Editing a minibinder against a bacterial ATP-cone domain-containing protein

Target sequence: MFKKIKKRDGRIVKFNQRKITDAIFKAGQETREFGLDISKKLSNKVLDRAKEIIRDDIPAVEQIQDIVETVLIESRYIKTAKAYIIYRDQHARIRDLKKTISLDLVDEYINNEDWRVNENSNMTYSLQGLNNHISSVISSHYWLYKIRN

Starting binder: MTPEEREIREHQFERIGDLEEMLDEGAPAEDIEETFAEIAELVIRNGQGPDFADVRERLDAAARRVLAALEAAAQ

Co-folded model of the target and the binder:
Amino acid sequence: MFKKIKKRDGRIVKFNQRKITDAIFKAGQETREFGLDISKKLSNKVLDRAKEIIRDDIPAVEQIQDIVETVLIESRYIKTAKAYIIYRDQHARIRDLKKTISLDLVDEYINNEDWRVNENSNMTYSLQGLNNHISSVISSHYWLYKIRN
Amino acid sequence: MTPEEREIREHQFERIGDLEEMLDEGAPAEDIEETFAEIAELVIRNGQGPDFADVRERLDAAARRVLAALEAAAQ
């Protein structure tokens, strides 16, 4: 199949279908329409469709993402298609913010946690709050902050 | 652990394995950082129960390698 993929910033990296599966799974979980098993099946449909319509050896990530949206709609997961579009847009906005946001600003947000309400599951509650408002970039900083401290 | 949780756990190990392979191969720091961020989000969303403690431990170990790679690239 494809061996490489061209990212939005122009870099060419290894193609990894598991990344497509992850994105579909996240959207399906949010809508509660399906879990990982169906996400894997949908991911395979995305690859089959991409093979049919993308003539280049190295697809652009945006082409794959457009195909994901089409496959979700054609498979009648309309709620999940909407969630996927929102997730895609949020990642694009955060990628742009990463160019201008320092790690100090992210650390300040994490350290100013009025949402760190104490229960026996305080850590889990804190991570849930991060996920409700924050992308994978903030998740990475949180995890690395834990490791450093 | 439910069959669904078992599938998710296995997938998380596979994705951590992807990151470990990138680290072993000396992939560019930007790609390592991005993959780590994706995996961290996956585990934060789906790997917080006691049955996922070993997944979190493996990710902790990989995260230390990620930190080392990012620090080396900054020099």

Every structure and every effect on binding described here is a computational prediction, not a measurement.

Variant 1. D18S edits helix 1 of the starting binder, the first template. Its D18 hydrogen-bonds to target N16 and forms a salt bridge with target R18. The edit is predicted to destabilize the complex severely, and the binder can no longer be placed reliably. Serine is shorter and uncharged, so the loss suggests that the carboxylate anchors this helix. The template stays.

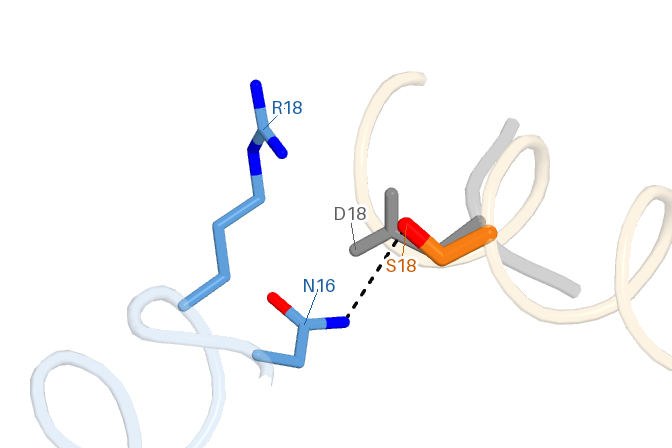
D18S with target N16 and R18; in close-ups the old side chain is gray, the new one orange and target residues blue. Each close-up shows one of several predicted models, with close polar atoms joined by dashes; only those that persist from model to model count as bonds in the text.

Variant 2. N46M replaces a helix 2 asparagine that rests against target F25 and hydrogen-bonds to target Q29. The variant scores below the template and is dropped. Methionine touches both residues but makes no hydrogen bond, and nonpolar contact probably does not make up for it.

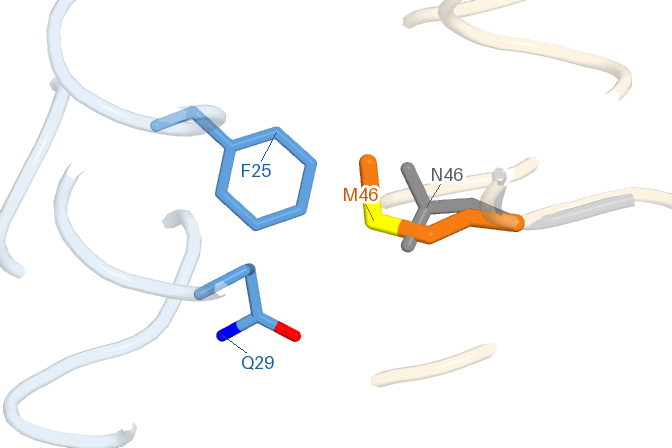
N46M with target F25 and Q29.

Variant 3. F36H changes a helix 2 ring that lies against target S140, W143 and L144. This is predicted to stabilize the complex. Histidine keeps those contacts and adds a hydrogen bond to S140, likely suiting a site that mixes a hydroxyl with hydrophobic side chains. F36H is carried into the new template.

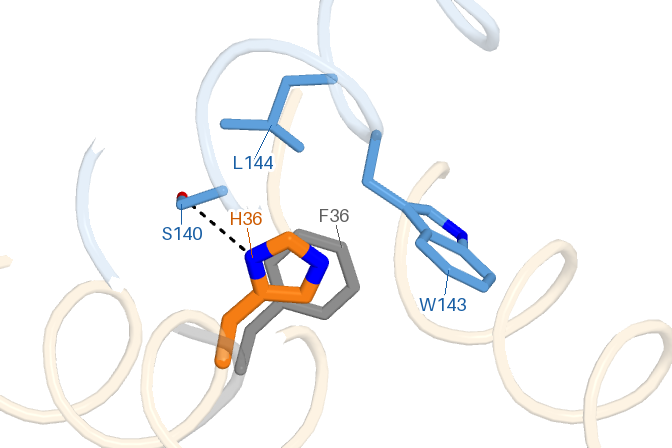
F36H with target S140, W143 and L144.

Variant 4. A37L enlarges a helix 2 alanine that touches target S136. The predicted effect is neutral. Leucine also reaches target V137 and S140, but binder E41 loses its packing against target S135 and S136, and binder I44 loses target W143. Gains and losses may cancel, and A37 stays.

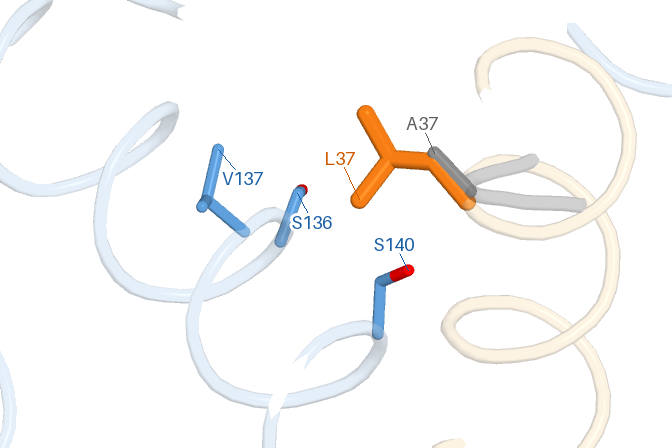
A37L with target S136, V137 and S140.

Variant 5. D60E lengthens an acid on helix 3 that hydrogen-bonds to target W143, pairs with target K146 and touches target I147. The edit is predicted to be harmless, though no improvement. Glutamate finds no lasting partner, and some helix 2 contacts, including binder V43 with W143, disappear. The aspartate's interactions apparently contribute little. The template is unchanged.

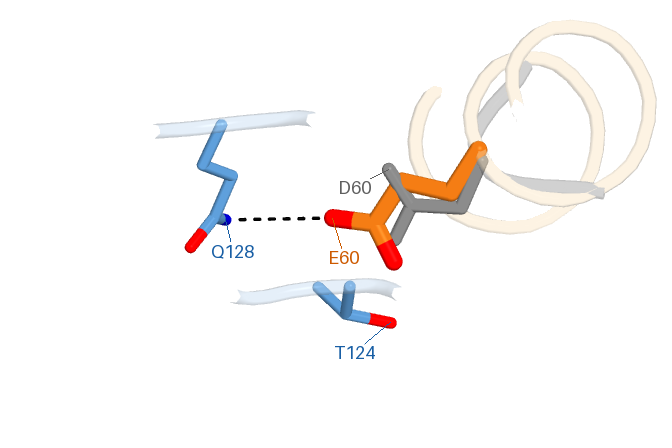
D60E with target T124 and Q128, the old binder overlaid on the new pose.

Variant 6. Q12I+E38D combines edits in two helices. Binder Q12, on helix 1, has no regular target partner, while E38, on helix 2, sits near the similarly charged target D22. Together they score above the template. Neither new residue holds a contact, but binder E25 gains a salt bridge to target K14. The shorter acid may ease repulsion, though neither edit can be credited alone. Both join the template.

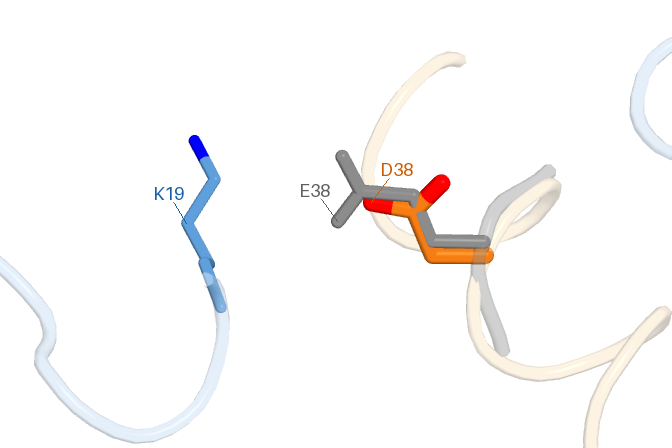
E38D with target K19.

Variant 7. E41I removes a helix 2 glutamate that lies against target K26, S135 and S136, pairing with the lysine and hydrogen-bonding to S135. It is predicted to be harmful and is not kept. Isoleucine still touches K26 and S136 but makes no polar bonds, and helix 3 loses contacts with target W143, K146 and I147. A branched hydrophobic side chain may fit poorly in this polar spot.

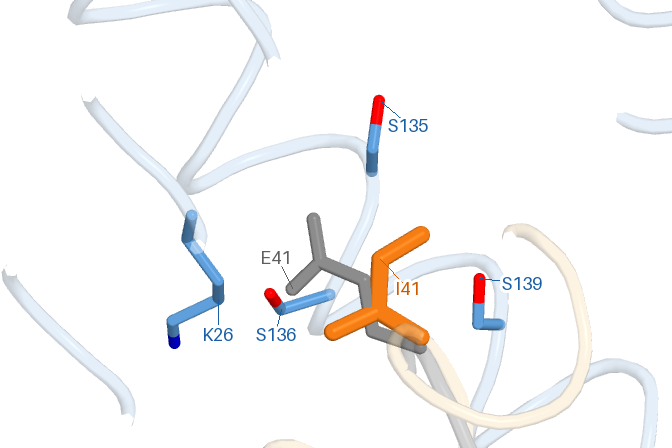
E41I with target K26, S135, S136 and S139.

Variant 8. R56K swaps basic residues on helix 3, where the arginine leans on target W143. The variant scores level with the template. Lysine only grazes the ring, and binder D60 and R64 lose contacts with target K146 and I147, respectively. This edge of the interface seems tolerant. R56 remains.

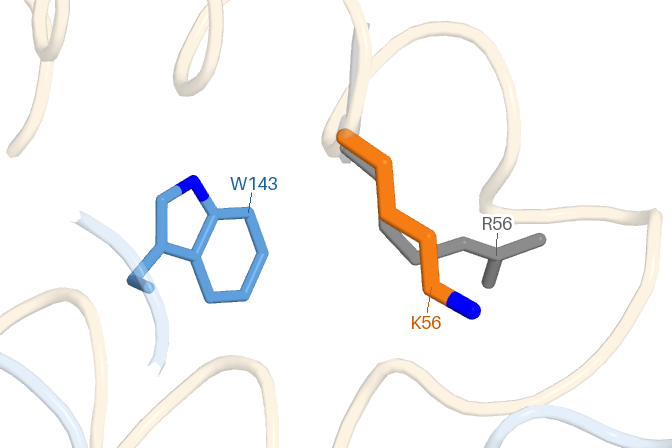
R56K with target W143.

Variant 9. E4D shortens an acid near the start of helix 1 that has no persistent contact with the target. No change in stability is predicted. Aspartate is equally unengaged and keeps the charge, which probably explains the result. The edit is set aside.

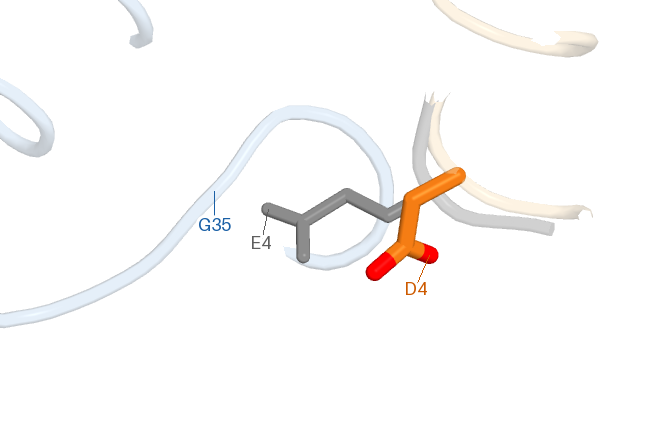
E4D with target G35.

Variant 10. E34R+H36S alters two helix 2 residues: E34 forms a salt bridge with target K7, and H36 hydrogen-bonds to target S140 while touching W143 and L144. The pair scores far below the template and is rejected. Arginine puts positive charge beside target K7 and R95, serine loses the ring's contacts, and binder A40, V43 and I44 lose packing against target S139 or W143. Repulsion and lost packing are both plausible causes, and this variant cannot separate them.

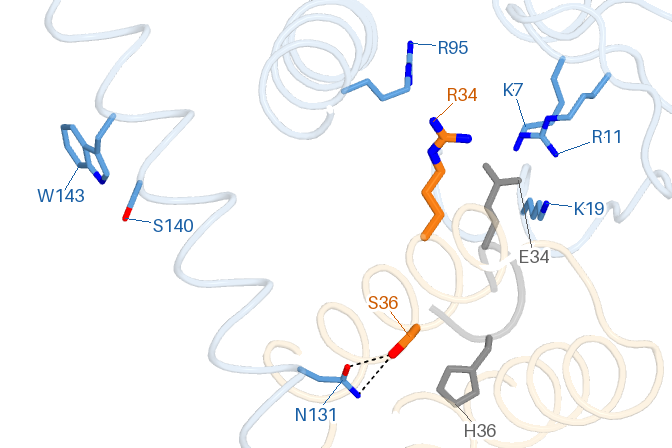
E34R+H36S with target K7, R11, K19, R95, N131, S140 and W143.

Variant 11. L59F puts an aromatic ring on helix 3, where leucine touches target W143. The prediction is essentially unchanged. Phenylalanine meets the same tryptophan; binder D60 gains packing against it while binder H36 loses it. Contact seems to be redistributed without net gain, so L59 stays.

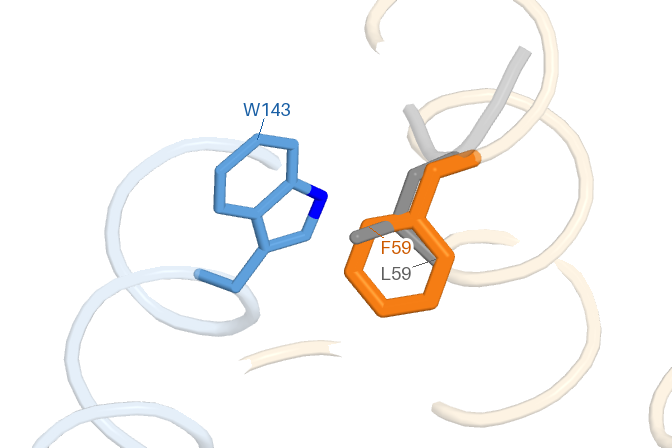
L59F with target W143.

Variant 12. A29V edits a helix 2 position that does not engage the target. It is predicted to be harmless and is not adopted. Valine also stays clear of the interface. The salt bridge between binder D60 and target K146 disappears, again at no evident cost.

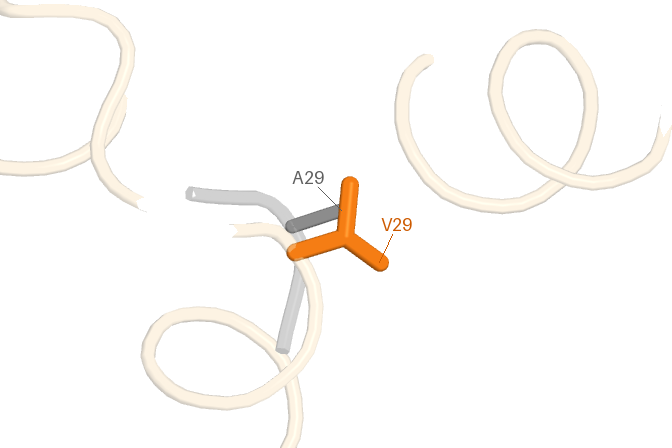
A29V, with no target residue near enough to draw.

Variant 13. E14S+E34N removes two acids: E14 on helix 1 just brushes target R18, and E34 on helix 2 pairs with target K7. The combination is predicted to destabilize the complex. Serine sits against R18, asparagine hydrogen-bonds to target K98, and binder L67 gains contact with target L144 and I147. These may not repay the loss of negative charge near basic residues, although each edit's share is unknown. Neither is kept.

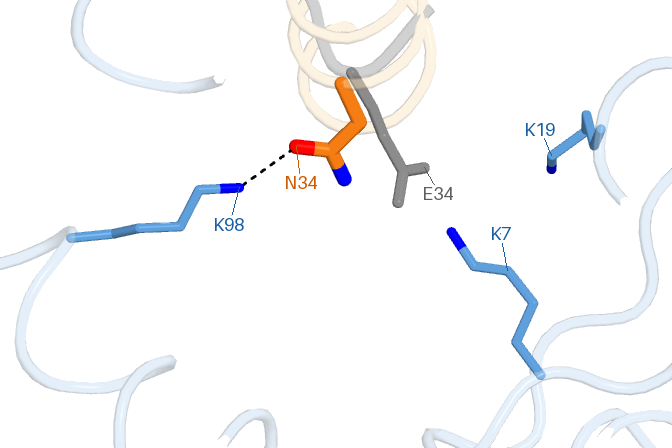
E34N with target K7, K19 and K98.

Variant 14. E25K+A40P reverses a helix 1 charge that pairs with target K14 and replaces a helix 2 alanine touching target S139. This variant scores below the template, which stays. Lysine now faces the positive K14. Proline reaches target S139, S140 and W143, but binder H36 loses W143 and binder D31 loses target K7, despite new contacts from binder E34 and L67. Charge repulsion, proline's tendency to distort helices, or both could be responsible.

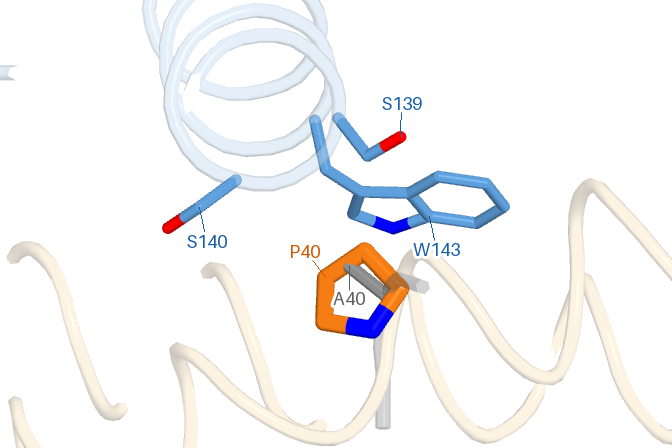
A40P with target S139, S140 and W143.

Variant 15. H11F replaces a helix 1 histidine that sits among target R18, T21 and L36 and hydrogen-bonds to target D22. The edit is predicted to stabilize the complex strongly. Phenylalanine gives up the hydrogen bond and lies against all of these residues. On helix 2, binder L42 gains contact with target D22 and K26, and D38 gains a backbone hydrogen bond with K26. A nonpolar ring probably fits this site better and may help seat the neighboring helix. H11F enters the template.

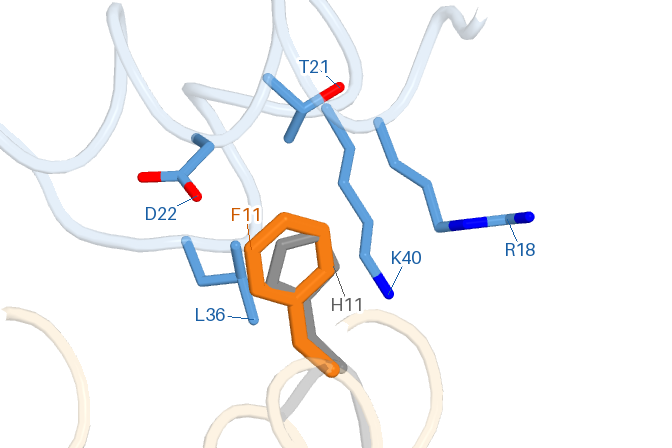
H11F with target R18, T21, D22, L36 and K40.

Variant 16. D60W places a large aromatic on helix 3, where aspartate hydrogen-bonds to target W143 and touches target I147. It scores about even with the template. Tryptophan settles on no target residue, while binder R15 gains contact with target K19. As with D60E, this position appears to matter little, and D60 is retained.

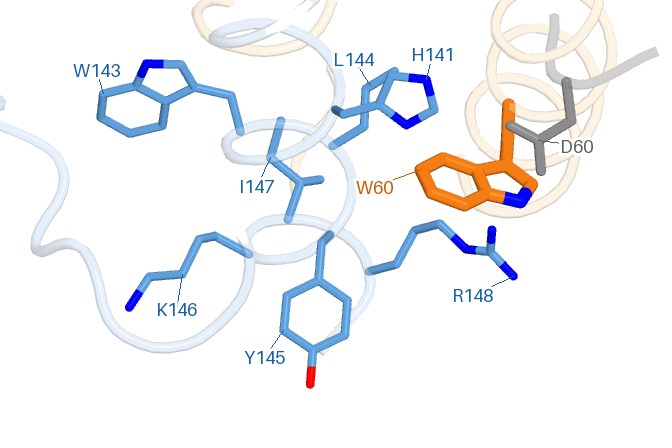
D60W with target H141 and W143 through R148.

Variant 17. E41A trims the helix 2 glutamate that pairs with target K26 and touches target S136. The edit is predicted to be harmless but is not carried forward. Alanine makes only glancing contact with target K26, N131, S136 and S139, while binder R45 gains packing and a backbone hydrogen bond with target Q29. The salt bridge therefore seems dispensable, and the cost of E41I more likely came from isoleucine's shape or hydrophobic bulk.

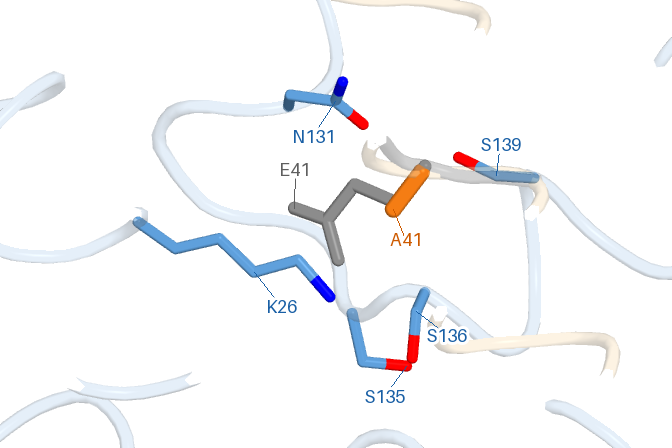
E41A with target K26, N131, S135, S136 and S139.

Variant 18. E41D shortens the same glutamate beside target K26 and S136. The predicted stability holds steady. Aspartate keeps both contacts and the salt bridge, and hydrogen-bonds to target S135. The site appears to accept small or acidic residues about equally. E41 stays.

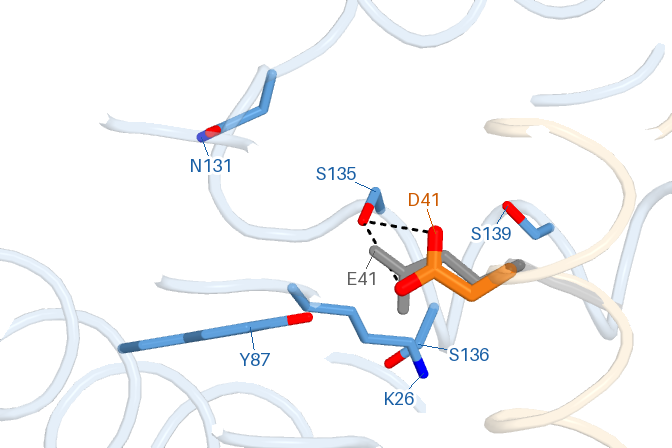
E41D with target K26, Y87, N131, S135, S136 and S139.

Variant 19. E7W+D31Y replaces two acids with aromatics. E7, on helix 1, lies near the negative target D37, and D31, on helix 2, forms salt bridges with target K7 and R11. The pair is predicted to be very harmful. The binder shifts: tryptophan lies against target R18, T21, L36 and K40, binder F11 loses T21, and binder I8 loses target F25 and L36. Tyrosine touches R11 without the salt bridges. Tryptophan may compete for the site F11 occupied, but the lost charge could matter as much. The template stays.

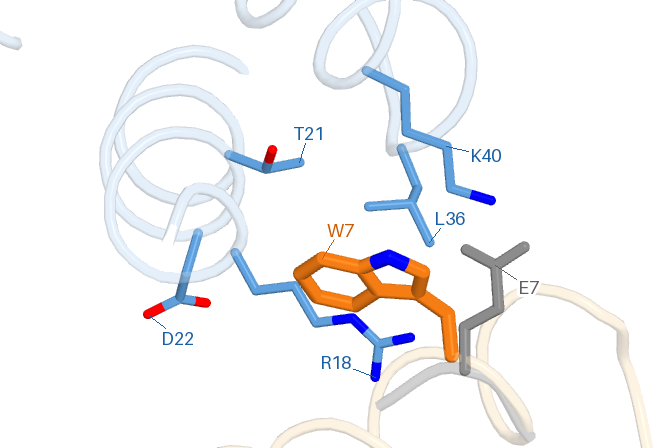
E7W with target R18, T21, D22, L36 and K40, the old binder overlaid on the new pose.

The best design is variant 15, carrying H11F+Q12I+F36H+E38D. It scores far above the starting binder, and its interface is predicted with confidence.

Final binder: MTPEEREIREFIFERIGDLEEMLDEGAPAEDIEETHADIAELVIRNGQGPDFADVRERLDAAARRVLAALEAAAQ

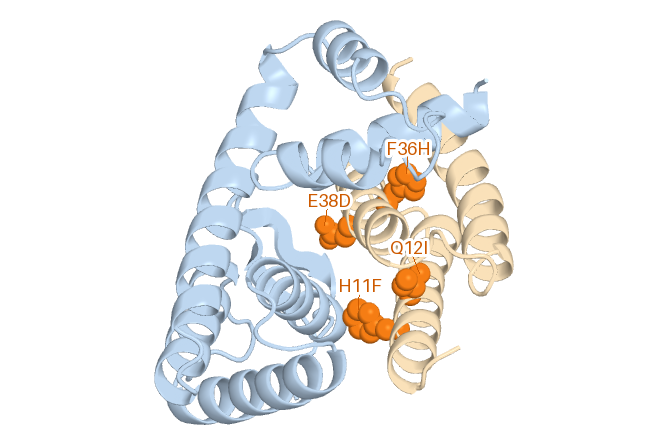
The final complex, target pale blue and binder pale orange, with side chains that differ from the start as orange spheres.

The predictions favor two different rings on the binder: phenylalanine at 11, against target R18, T21, D22 and L36, and histidine at 36, which hydrogen-bonds to target S140 beside W143 and L144. They also favor aspartate at binder 18, facing target N16 and R18, and a hydrogen-bonding side chain at binder 46, facing target Q29. Binder I8 and L42 cover target F25, and V43 and I44 meet target W143, though these residues were never varied.

Acids at binder 25, 31 and 34 complement target K7, R11 and K14 and look worth keeping, although the evidence comes only from paired edits. Binder 41 accepts alanine or an acid, while 37, 56, 59 and 60 tolerate the replacements tried without gaining from them. The predictions disfavor serine at 18, methionine at 46 and isoleucine at 41. Less certainly, they argue against positive charge facing the target's basic patch, serine at 36, proline at 40 and large aromatics at 7 and 31.